Researcher: The target is the IraD/Gp25-like domain-containing protein from Silvanigrellales, and the binder is a nanobody.

Target sequence: MRNIYNILNTRSSLSCSDFQECSKLSAIHFGLPSITHLSMESKIERQLLCNLVEKSINAFEHRLNFINVDFTHYDSLKKEAKLSLKAEYNEDDIVLNLILKISIWEFIVYE

Starting nanobody, numbered sequentially along the chain: QVQLQESGGGLVQAGGSLRLSCAASGSTFSNTIMGWYRQAPGKEREFVAAILGNIVTAYADSVKGRFTISRDNAKNTVYLQMNSLKPEDTAVYYCAVKLLDEGNQEYWGQGTQVTVSS

Structure prediction before any mutation:
């Protein structure tokens, strides 16, 4: 939980495209690229966000396997995007809820 | 400045296929969303499909499984392969480009008419 929070709320040094295209992310790339330019009302930009989150968690949270991130809902009034992270932890299936608060560009992570 | 040229529209029978092309000029497109929108008479413009780079794609639910977006980066051209066309697909199809790293500038083509007869 805390490591996933740190990954998602630390800015990577790479741009979104460089991050996506990098074949092997290392410790100097830790975190998530800046996403403040993405529109959560755009279907393709929602998918990009999910891909970035998946790639970052795969690279920096080694205890999770078979990671899948889906965009669940955008609440335009609250300016909150909801994502679902599904993975395997110690052979158990887990689901984490991720809320991106657009007003501060911060992820909240909870079960 | 980005300039967009659509082609490939026309009249087709229901169940048929068309391939739309959109050639872009005036920019390098490595961090660029290219996509297709459509507008039927009396309706608002709606999203059809988009591609980012060579990897990320998205489709409207109404076209998934029937339409395929692809991109040729060497020619700065995006394609929309439209199969199993229905009369409901009749619209003006617009190519659009969004430059994510450059203030989210959006550029639009003039549109190409697609008409699907029953």
């Amino acid at each position: 939980m805390r490591n996933i929070y740190n990954i998602l709320n630390t800015r990577s040094s790479l741009s979104c495209s460089d991050f996506q295209e990098c074949s092997k992310l290392s410790a100097i790339h830790f975190g998530l690229p800046s996403i403040t330019h993405l529109s959560m009302e755009s279907k393709i930009e929602r998918q990009l966000l999910c891909n970035l989150v998946e790639k970052s968690i795969n690279a920096f949270e080694h205890r999770l396997n078979f990671i899948n991130v889906d965009f669940t809902h955008y609440d335009s009034l609250k300016k909150e995007a909801k994502l679902s992270l599904k993975a395997e932890y110690n052979e158990d299936d887990i689901v984490l809820n991720l809320i991106l608060k657009i007003s501060i560009w911060e992820f909240i992570v909870y079960e | 400045q980005v300039q967009l040229q659509e082609s490939g529209g026309g009249l087709v029978q229901a169940g048929g296929s068309l391939r739309l092309s959109c050639a872009a000029s005036g920019s390098t497109f490595s961090n660029t969303i290219m996509g297709w929108y459509r507008q039927a008479p009396g309706k608002e413009r709606e999203f059809v499909a988009a591609i980012l780079g060579n990897i990320v794609t998205a489709y409207a639910d109404s076209v998934k499984g029937r339409f395929t977006i692809s991109r040729d980066n060497a020619k700065n051209t995006v394609y929309l392969q439209m199969n199993s066309l229905k009369p409901e697909d009749t619209a003006v199809y617009y190519c659009a480009v969004k430059l994510l790293d450059e203030g989210n500038q959006e550029y639009w083509g003039q549109g190409t008419q697609v008409t699907v007869s029953s």

Every effect discussed here rests on how a structure prediction model scores the interface, so structures and outcomes alike are computed, not measured. The first mutant carries L100P, in CDR3. What does proline do there?

Modeller: L100P is predicted to weaken binding, so the starting design remains the parent. In the parent, the binder's L100 rests against the target's H37. The model doesn't place P100 reliably, so there are no new contacts to compare. Proline is smaller than leucine and stiffens the backbone, which may disturb the loop.

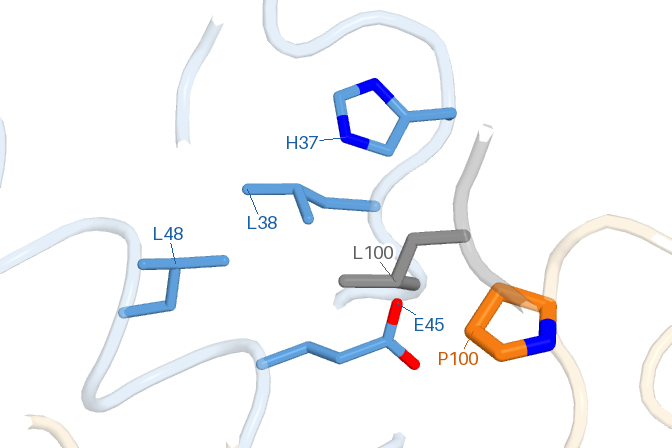
L100P in close-up, with the old side chain in gray, the new one in orange and target residues H37, L38, E45 and L48 in blue. In every panel, a dashed line is a polar contact in that particular model; a bond that most other predictions lack is treated as absent in the text.

Researcher: Next is I33W in CDR1, a large aromatic in place of a mid-sized aliphatic.

Modeller: I33W sharply decreases predicted affinity, and the parent stands. I33 sits against the target's I44 and E45. W33 has no dependable placement in the model. The likeliest problem is size: tryptophan is much bulkier than isoleucine, and this spot may lack the room.

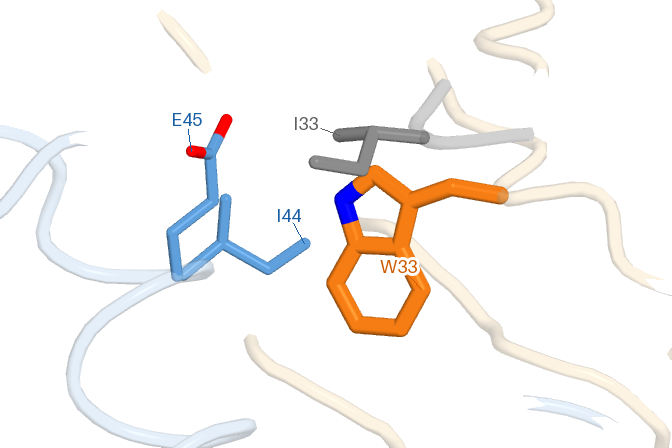
I33W in close-up beside target residues I44 and E45.

Researcher: The next mutant makes three replacements together: S30T and T32S in CDR1, and A58V in CDR2. All are modest changes in size.

Modeller: The triple mutant underperforms the parent by a wide margin in silico, so none of it is kept. S30 and T32 have no steady contact with the target in the parent, whereas A58 touches K43 and I44. Valine's extra bulk at 58 could be crowding those two residues, but the three replacements come together, and the model offers no reliable pose that would separate them.

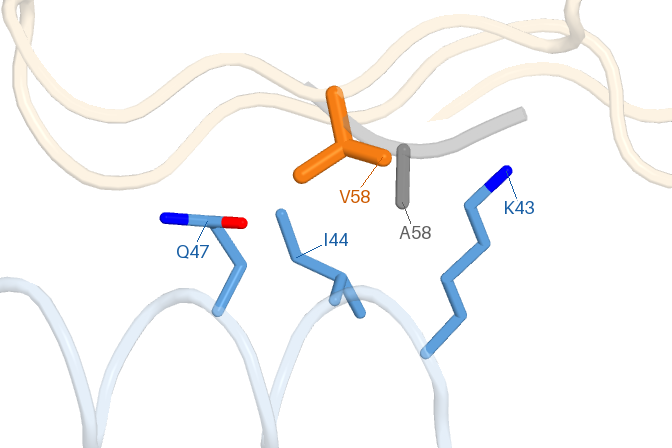
A58V in close-up, with target residues K43, I44 and Q47.

Researcher: V56G, also in CDR2, strips a side chain down to nothing. What happens?

Modeller: Predicted affinity stays about level with V56G, and the parent is retained. V56 lies over the target's I44, Q47 and L48, while G56 only grazes I44 and Q47. The binder's neighboring residues shift: L52 now reaches I44, and I55 meets Q47 and L48. Against that, F47 loses K43 and L100 loses H37. The new greasy contacts probably offset the lost ones.

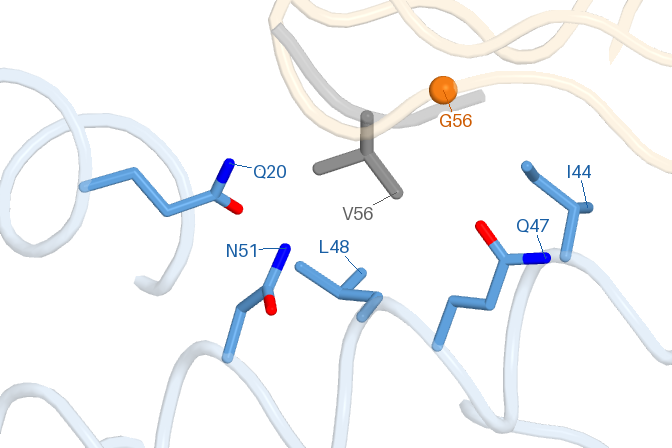
V56G in close-up, with target residues Q20, I44, Q47, L48 and N51.

Researcher: And N104Y in CDR3, which swaps a small polar side chain for a large aromatic one?

Modeller: N104Y is predicted to impair binding, and the parent is unchanged. The side chain of N104 hydrogen-bonds to the backbone of the target's H37. The model is unsure where Y104 goes, so the fate of that bond can't be read. Tyrosine's much larger ring may simply be hard to fit here.

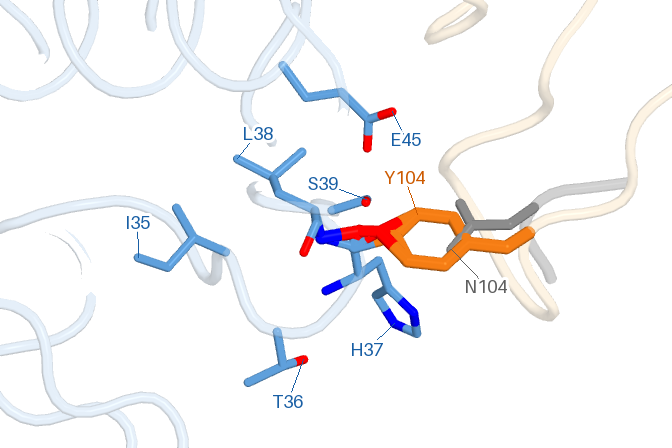
N104Y in close-up, with target residues I35, T36, H37, L38, S39 and E45.

Researcher: Another triple: N31D in CDR1, with A50P and V56I in CDR2.

Modeller: Together they greatly weaken predicted binding, and the parent keeps its place. Before the change, N31 touches the target's S17, A50 touches I44, and V56 covers I44, Q47 and L48. None of the three new side chains is placed with any certainty. Proline's rigidity at 50 is one plausible cause, but this mutant can't isolate it from the added charge at 31 or the extra bulk at 56.

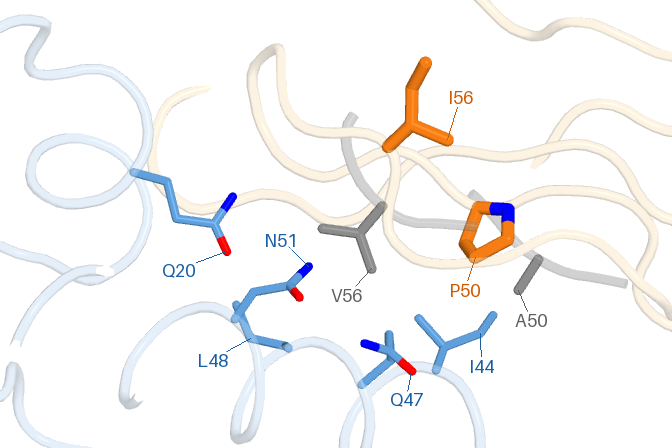
V56I and A50P in close-up, with target residues Q20, I44, Q47, L48 and N51.

Researcher: The next mutant combines I33G in CDR1 with K98N and L100S in CDR3.

Modeller: This one falls far below the parent in silico, and the parent carries on. The old contacts are substantial: I33 against I44 and E45, K98 in a salt bridge with E45, and L100 against H37. Asparagine has no charge to offer E45, and the other two replacements remove greasy surface, so a loss is unsurprising. How much each contributes is unknown, as the model settles on no clear pose.

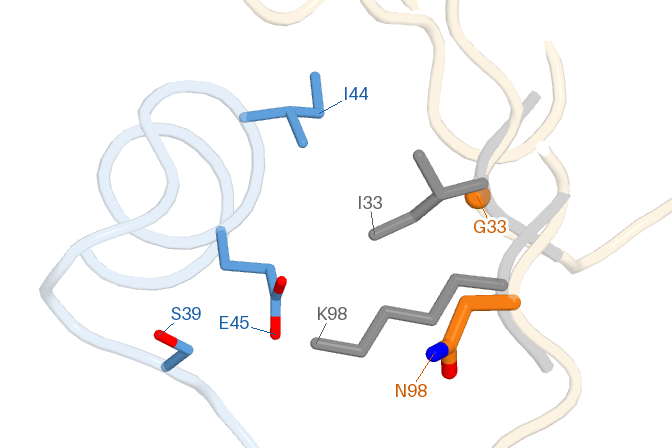
K98N and I33G in close-up, laid onto the earlier design's pose, with target residues S39, I44 and E45.

Researcher: What about L100S by itself?

Modeller: L100S alone also decreases predicted affinity, and the parent holds. Leucine's contact with the target's H37 is the one at stake, and S100 has no trustworthy position to set against it. Serine is smaller and polar, so it probably can't replace leucine's greasy contact.

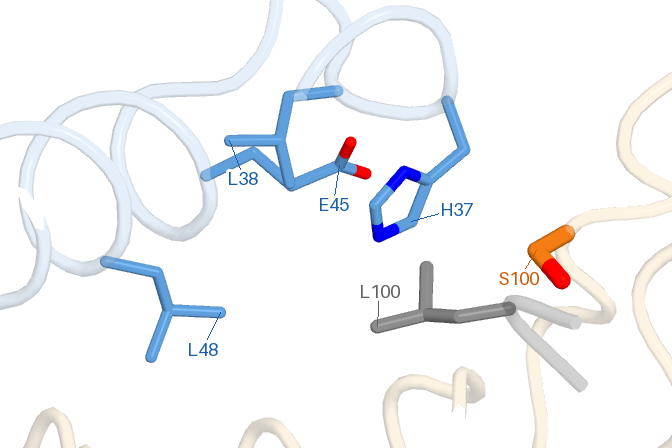
L100S in close-up, with target residues H37, L38, E45 and L48.

Researcher: Now A50T and V56I in CDR2, together with D101G in CDR3.

Modeller: The combination is predicted to impair binding severely, leaving the parent as it was. A50 touches the target's I44, and V56 spans I44, Q47 and L48; D101 has no steady contact to lose. Threonine and isoleucine are each larger than the residue they replace, so crowding around I44 is possible. The model shows no firm pose for any of the three, and the blame can't be divided.

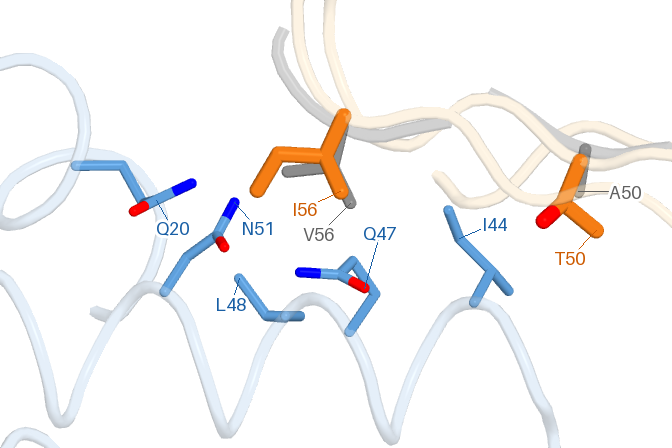
V56I and A50T in close-up, laid onto the earlier design's pose, with target residues Q20, I44, Q47, L48 and N51.

Researcher: I33K puts a positive charge in CDR1, close to the target's acidic E45. Does that pay?

Modeller: I33K underperforms the parent heavily in silico and is not carried forward. I33 gives I44 and E45 an uncharged, greasy partner. K33 can't be positioned with confidence, so there is no sign of a new salt bridge. A charge is a poor match for I44, and K98 already pairs with E45, which may leave little to gain.

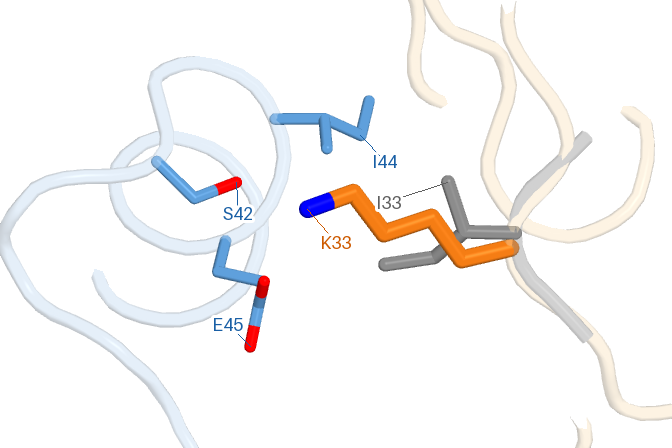
I33K in close-up, laid onto the earlier design's pose, with target residues S42, I44 and E45.

Researcher: A58D tries the opposite charge in CDR2, near the target's K43.

Modeller: Predicted affinity drops steeply with A58D, and the parent is still the starting design. The small A58 touches both K43 and I44. Aspartate might look attractive beside a lysine, but it is larger and charged, which suits I44 badly, and D61 already forms a salt bridge with K43. D58 itself is not resolved well enough to check this.

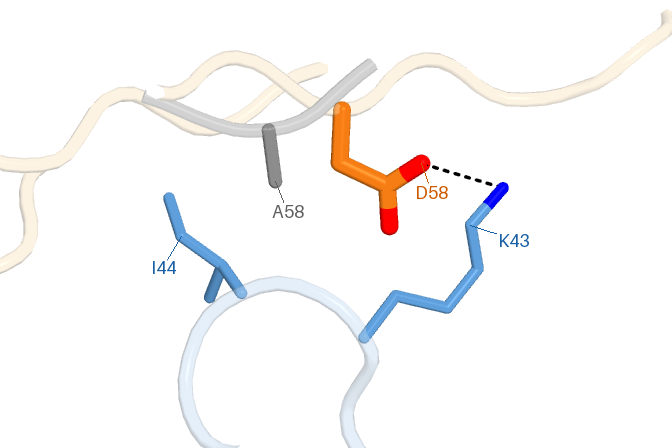
A58D in close-up, with target residues K43 and I44.

Researcher: L52F, in CDR2, trades an aliphatic side chain for an aromatic one.

Modeller: L52F is predicted to strengthen binding greatly, and it becomes the new parent. L52 meets only L48 on the target; F52 keeps L48 and adds C16 and S17. Elsewhere, N31's side chain gains a hydrogen bond to the backbone of S17, and V56 gives up I44 but reaches N51. The larger, greasy ring probably helps by covering more of the target's surface.

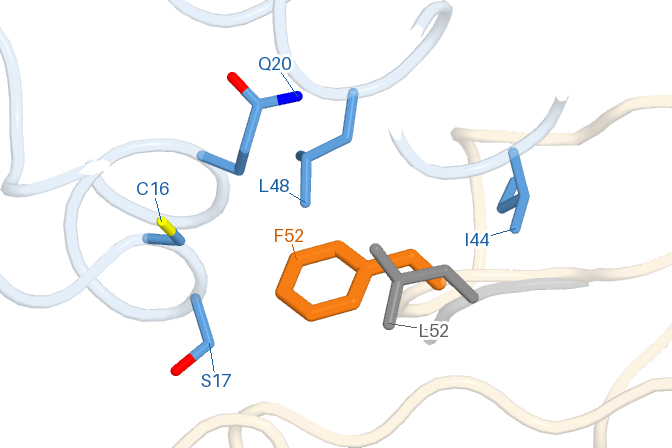
L52F in close-up, with target residues C16, S17, Q20, I44 and L48.

Researcher: On that F52 parent, the next mutant takes N31V in CDR1, Y59D in CDR2 and L100H in CDR3.

Modeller: The triple mutant does far worse than the F52 parent in silico and is dropped. In that parent, N31 both touches S17 and hydrogen-bonds to its backbone, Y59 just brushes K43, and L100 now rests on L38. Valine's side chain can't form N31's hydrogen bond, which may be part of the loss. The model gives no clear view of the new side chains, so the shares stay unknown.

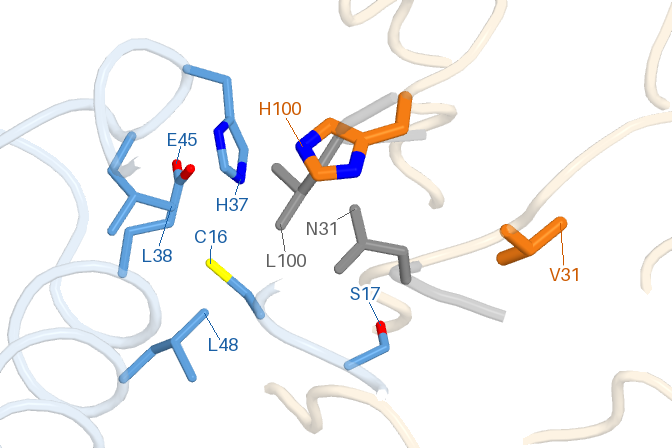
L100H and N31V in close-up, with target residues C16, S17, H37, L38, E45 and L48.

Researcher: How does N31F do alone?

Modeller: N31F decreases predicted affinity, so N31 stays in the parent. Here the new contacts are visible: F31 meets the target's C16, S17 and H37, more residues than N31 touches. Yet the hydrogen bond to the backbone of S17 is gone, and F52 no longer reaches C16. The new ring seems to compete with F52 instead of adding to it.

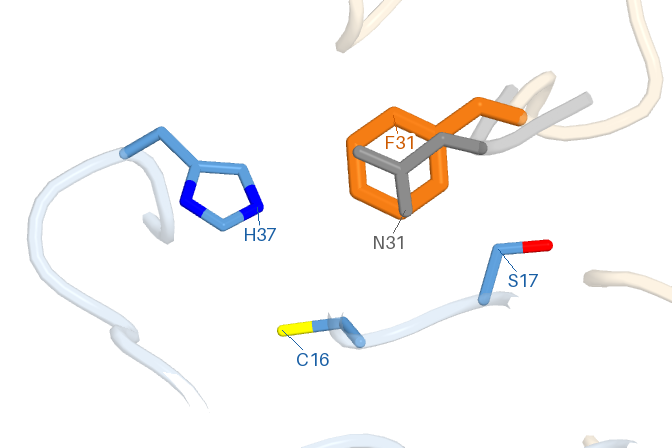
N31F in close-up, with target residues C16, S17 and H37.

Researcher: F52E replaces that CDR2 aromatic with an acid.

Modeller: F52E is predicted to weaken binding drastically, and F52 remains. The phenylalanine covers C16, S17 and L48 on the target. E52 has no reliable pose, but a negative charge is a poor substitute for a greasy ring against L48, and that mismatch probably matters.

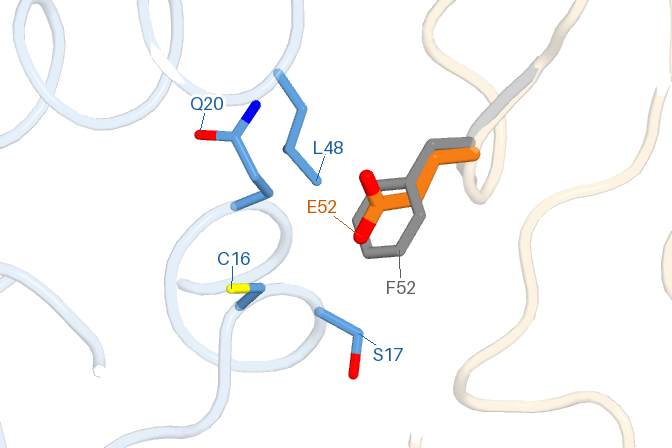
F52E in close-up, laid onto the earlier design's pose, with target residues C16, S17, Q20 and L48.

Researcher: A more polar set comes next: N31G in CDR1, F52N in CDR2 and N104Q in CDR3.

Modeller: Together these underperform the parent in silico, and they are not kept. The polar contacts actually multiply: N52 hydrogen-bonds to the target's Q20, S30 to E21 and D101 to S17, while Q104 keeps N104's bond to the backbone of H37 and also touches that residue. But G31 only skims S17 and E21, F52's contacts with C16, S17 and L48 disappear, and V56 swaps L48 for I44. The new hydrogen bonds apparently don't repay the lost contacts, though no single replacement can be blamed.

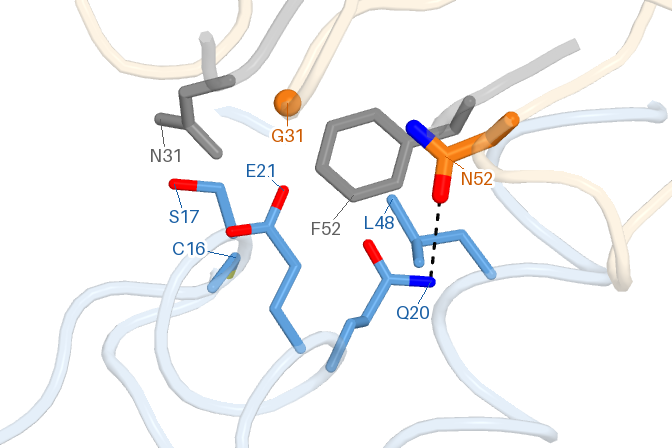
F52N and N31G in close-up, with target residues C16, S17, Q20, E21 and L48.

Researcher: Then G53V in CDR2, with G103S and N104G in CDR3.

Modeller: This mutant outperforms the F52 parent in silico, and all three replacements are carried forward. G53 has no steady contact, while V53 sits against the target's S17 and E21. I55 now touches Q20 and E21, and V56 regains I44. In CDR3, S103 and G104 only skim H37, and N104's hydrogen bond is lost. The added CDR2 contacts look like the likelier source of the gain, but the three replacements are never separated.

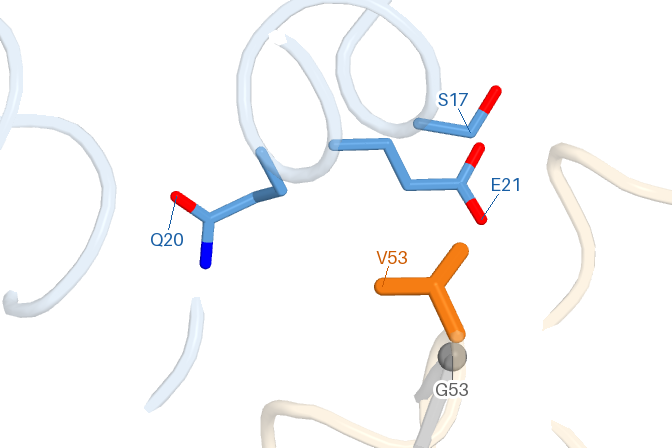
G53V in close-up, with target residues S17, Q20 and E21.

Researcher: With those in place, E102N removes a negative charge from CDR3.

Modeller: E102N leaves predicted affinity essentially unchanged, and E102 stays. E102 has no steady contact with the target. N102 forms a hydrogen bond to H37 through its own backbone, but V56 loses I44 again. One small gain and one small loss may roughly cancel.

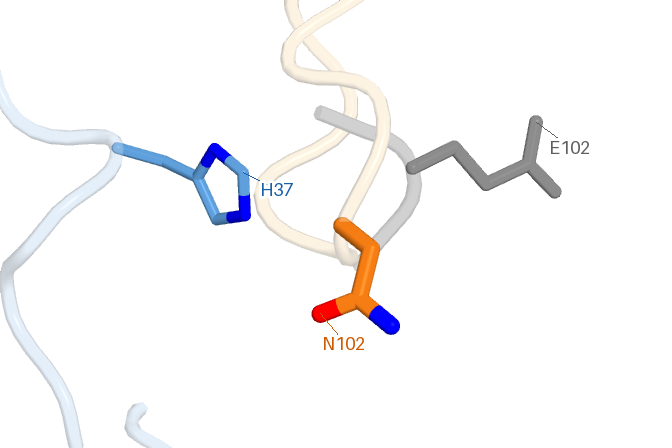
E102N in close-up, with target residue H37.

Researcher: And L100F, an aromatic at the CDR3 position where leucine sits?

Modeller: L100F is predicted to impair binding, and the parent keeps L100. On contacts alone this is surprising: L100 touches only L38, whereas F100 reaches H37, L38 and L48. The contacts don't explain the drop; the ring's bulk may carry a cost they don't show.

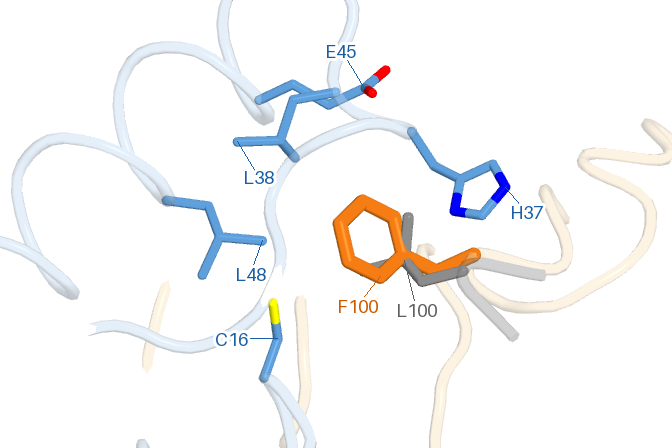
L100F in close-up, with target residues C16, H37, L38, E45 and L48.

Researcher: Which design stands as the best, then?

Modeller: The one carrying L52F, G53V, G103S and N104G. Its predicted affinity is far above the starting design's, though the model is only moderately confident in its interface.

Final nanobody: QVQLQESGGGLVQAGGSLRLSCAASGSTFSNTIMGWYRQAPGKEREFVAAIFVNIVTAYADSVKGRFTISRDNAKNTVYLQMNSLKPEDTAVYYCAVKLLDESGQEYWGQGTQVTVSS

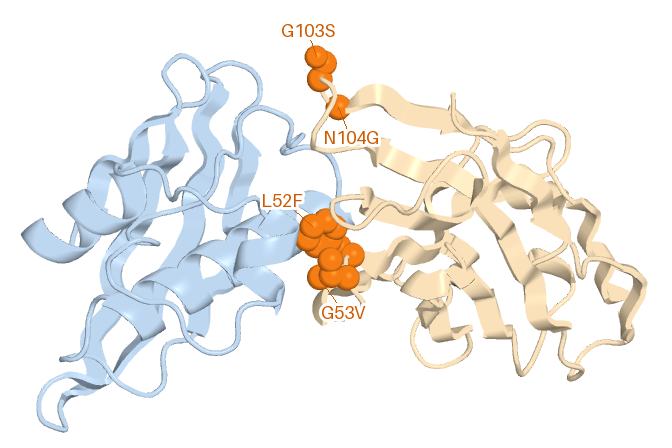
The whole final complex, with the target in pale blue, the nanobody in pale orange and the side chains that differ from the start as orange spheres.

Researcher: What does this target want from a binder?

Modeller: The predictions favor a greasy CDR2 center. Position 52 wants a large aromatic: phenylalanine beats leucine clearly, glutamate fails badly, and asparagine does poorly in company. Beside it, valine at 53 looks useful against S17 and E21, though it is only seen together with G103S and N104G.

Position 33 wants a mid-sized aliphatic against I44 and E45, since tryptophan and lysine both fail there. Position 100 favors leucine: proline, serine and phenylalanine each lower the prediction. Position 58 should stay small and uncharged; aspartate is clearly bad, and valine is suspect but untested alone. At 31, asparagine's side chain, with its hydrogen bond to the backbone of S17, is preferred to phenylalanine.

Two charge pairs are worth keeping, D61 with the target's K43 and K98 with its E45, although neither is tested in isolation. Position 56 is more forgiving, as glycine costs nothing noticeable in the starting design. At 104, tyrosine is best avoided, but asparagine isn't essential, because glycine appears in the best design.

The broader caution is against adding charge beside I44, or bulk where the fit already looks tight. More contacts don't guarantee a better prediction, as phenylalanine shows at both 31 and 100.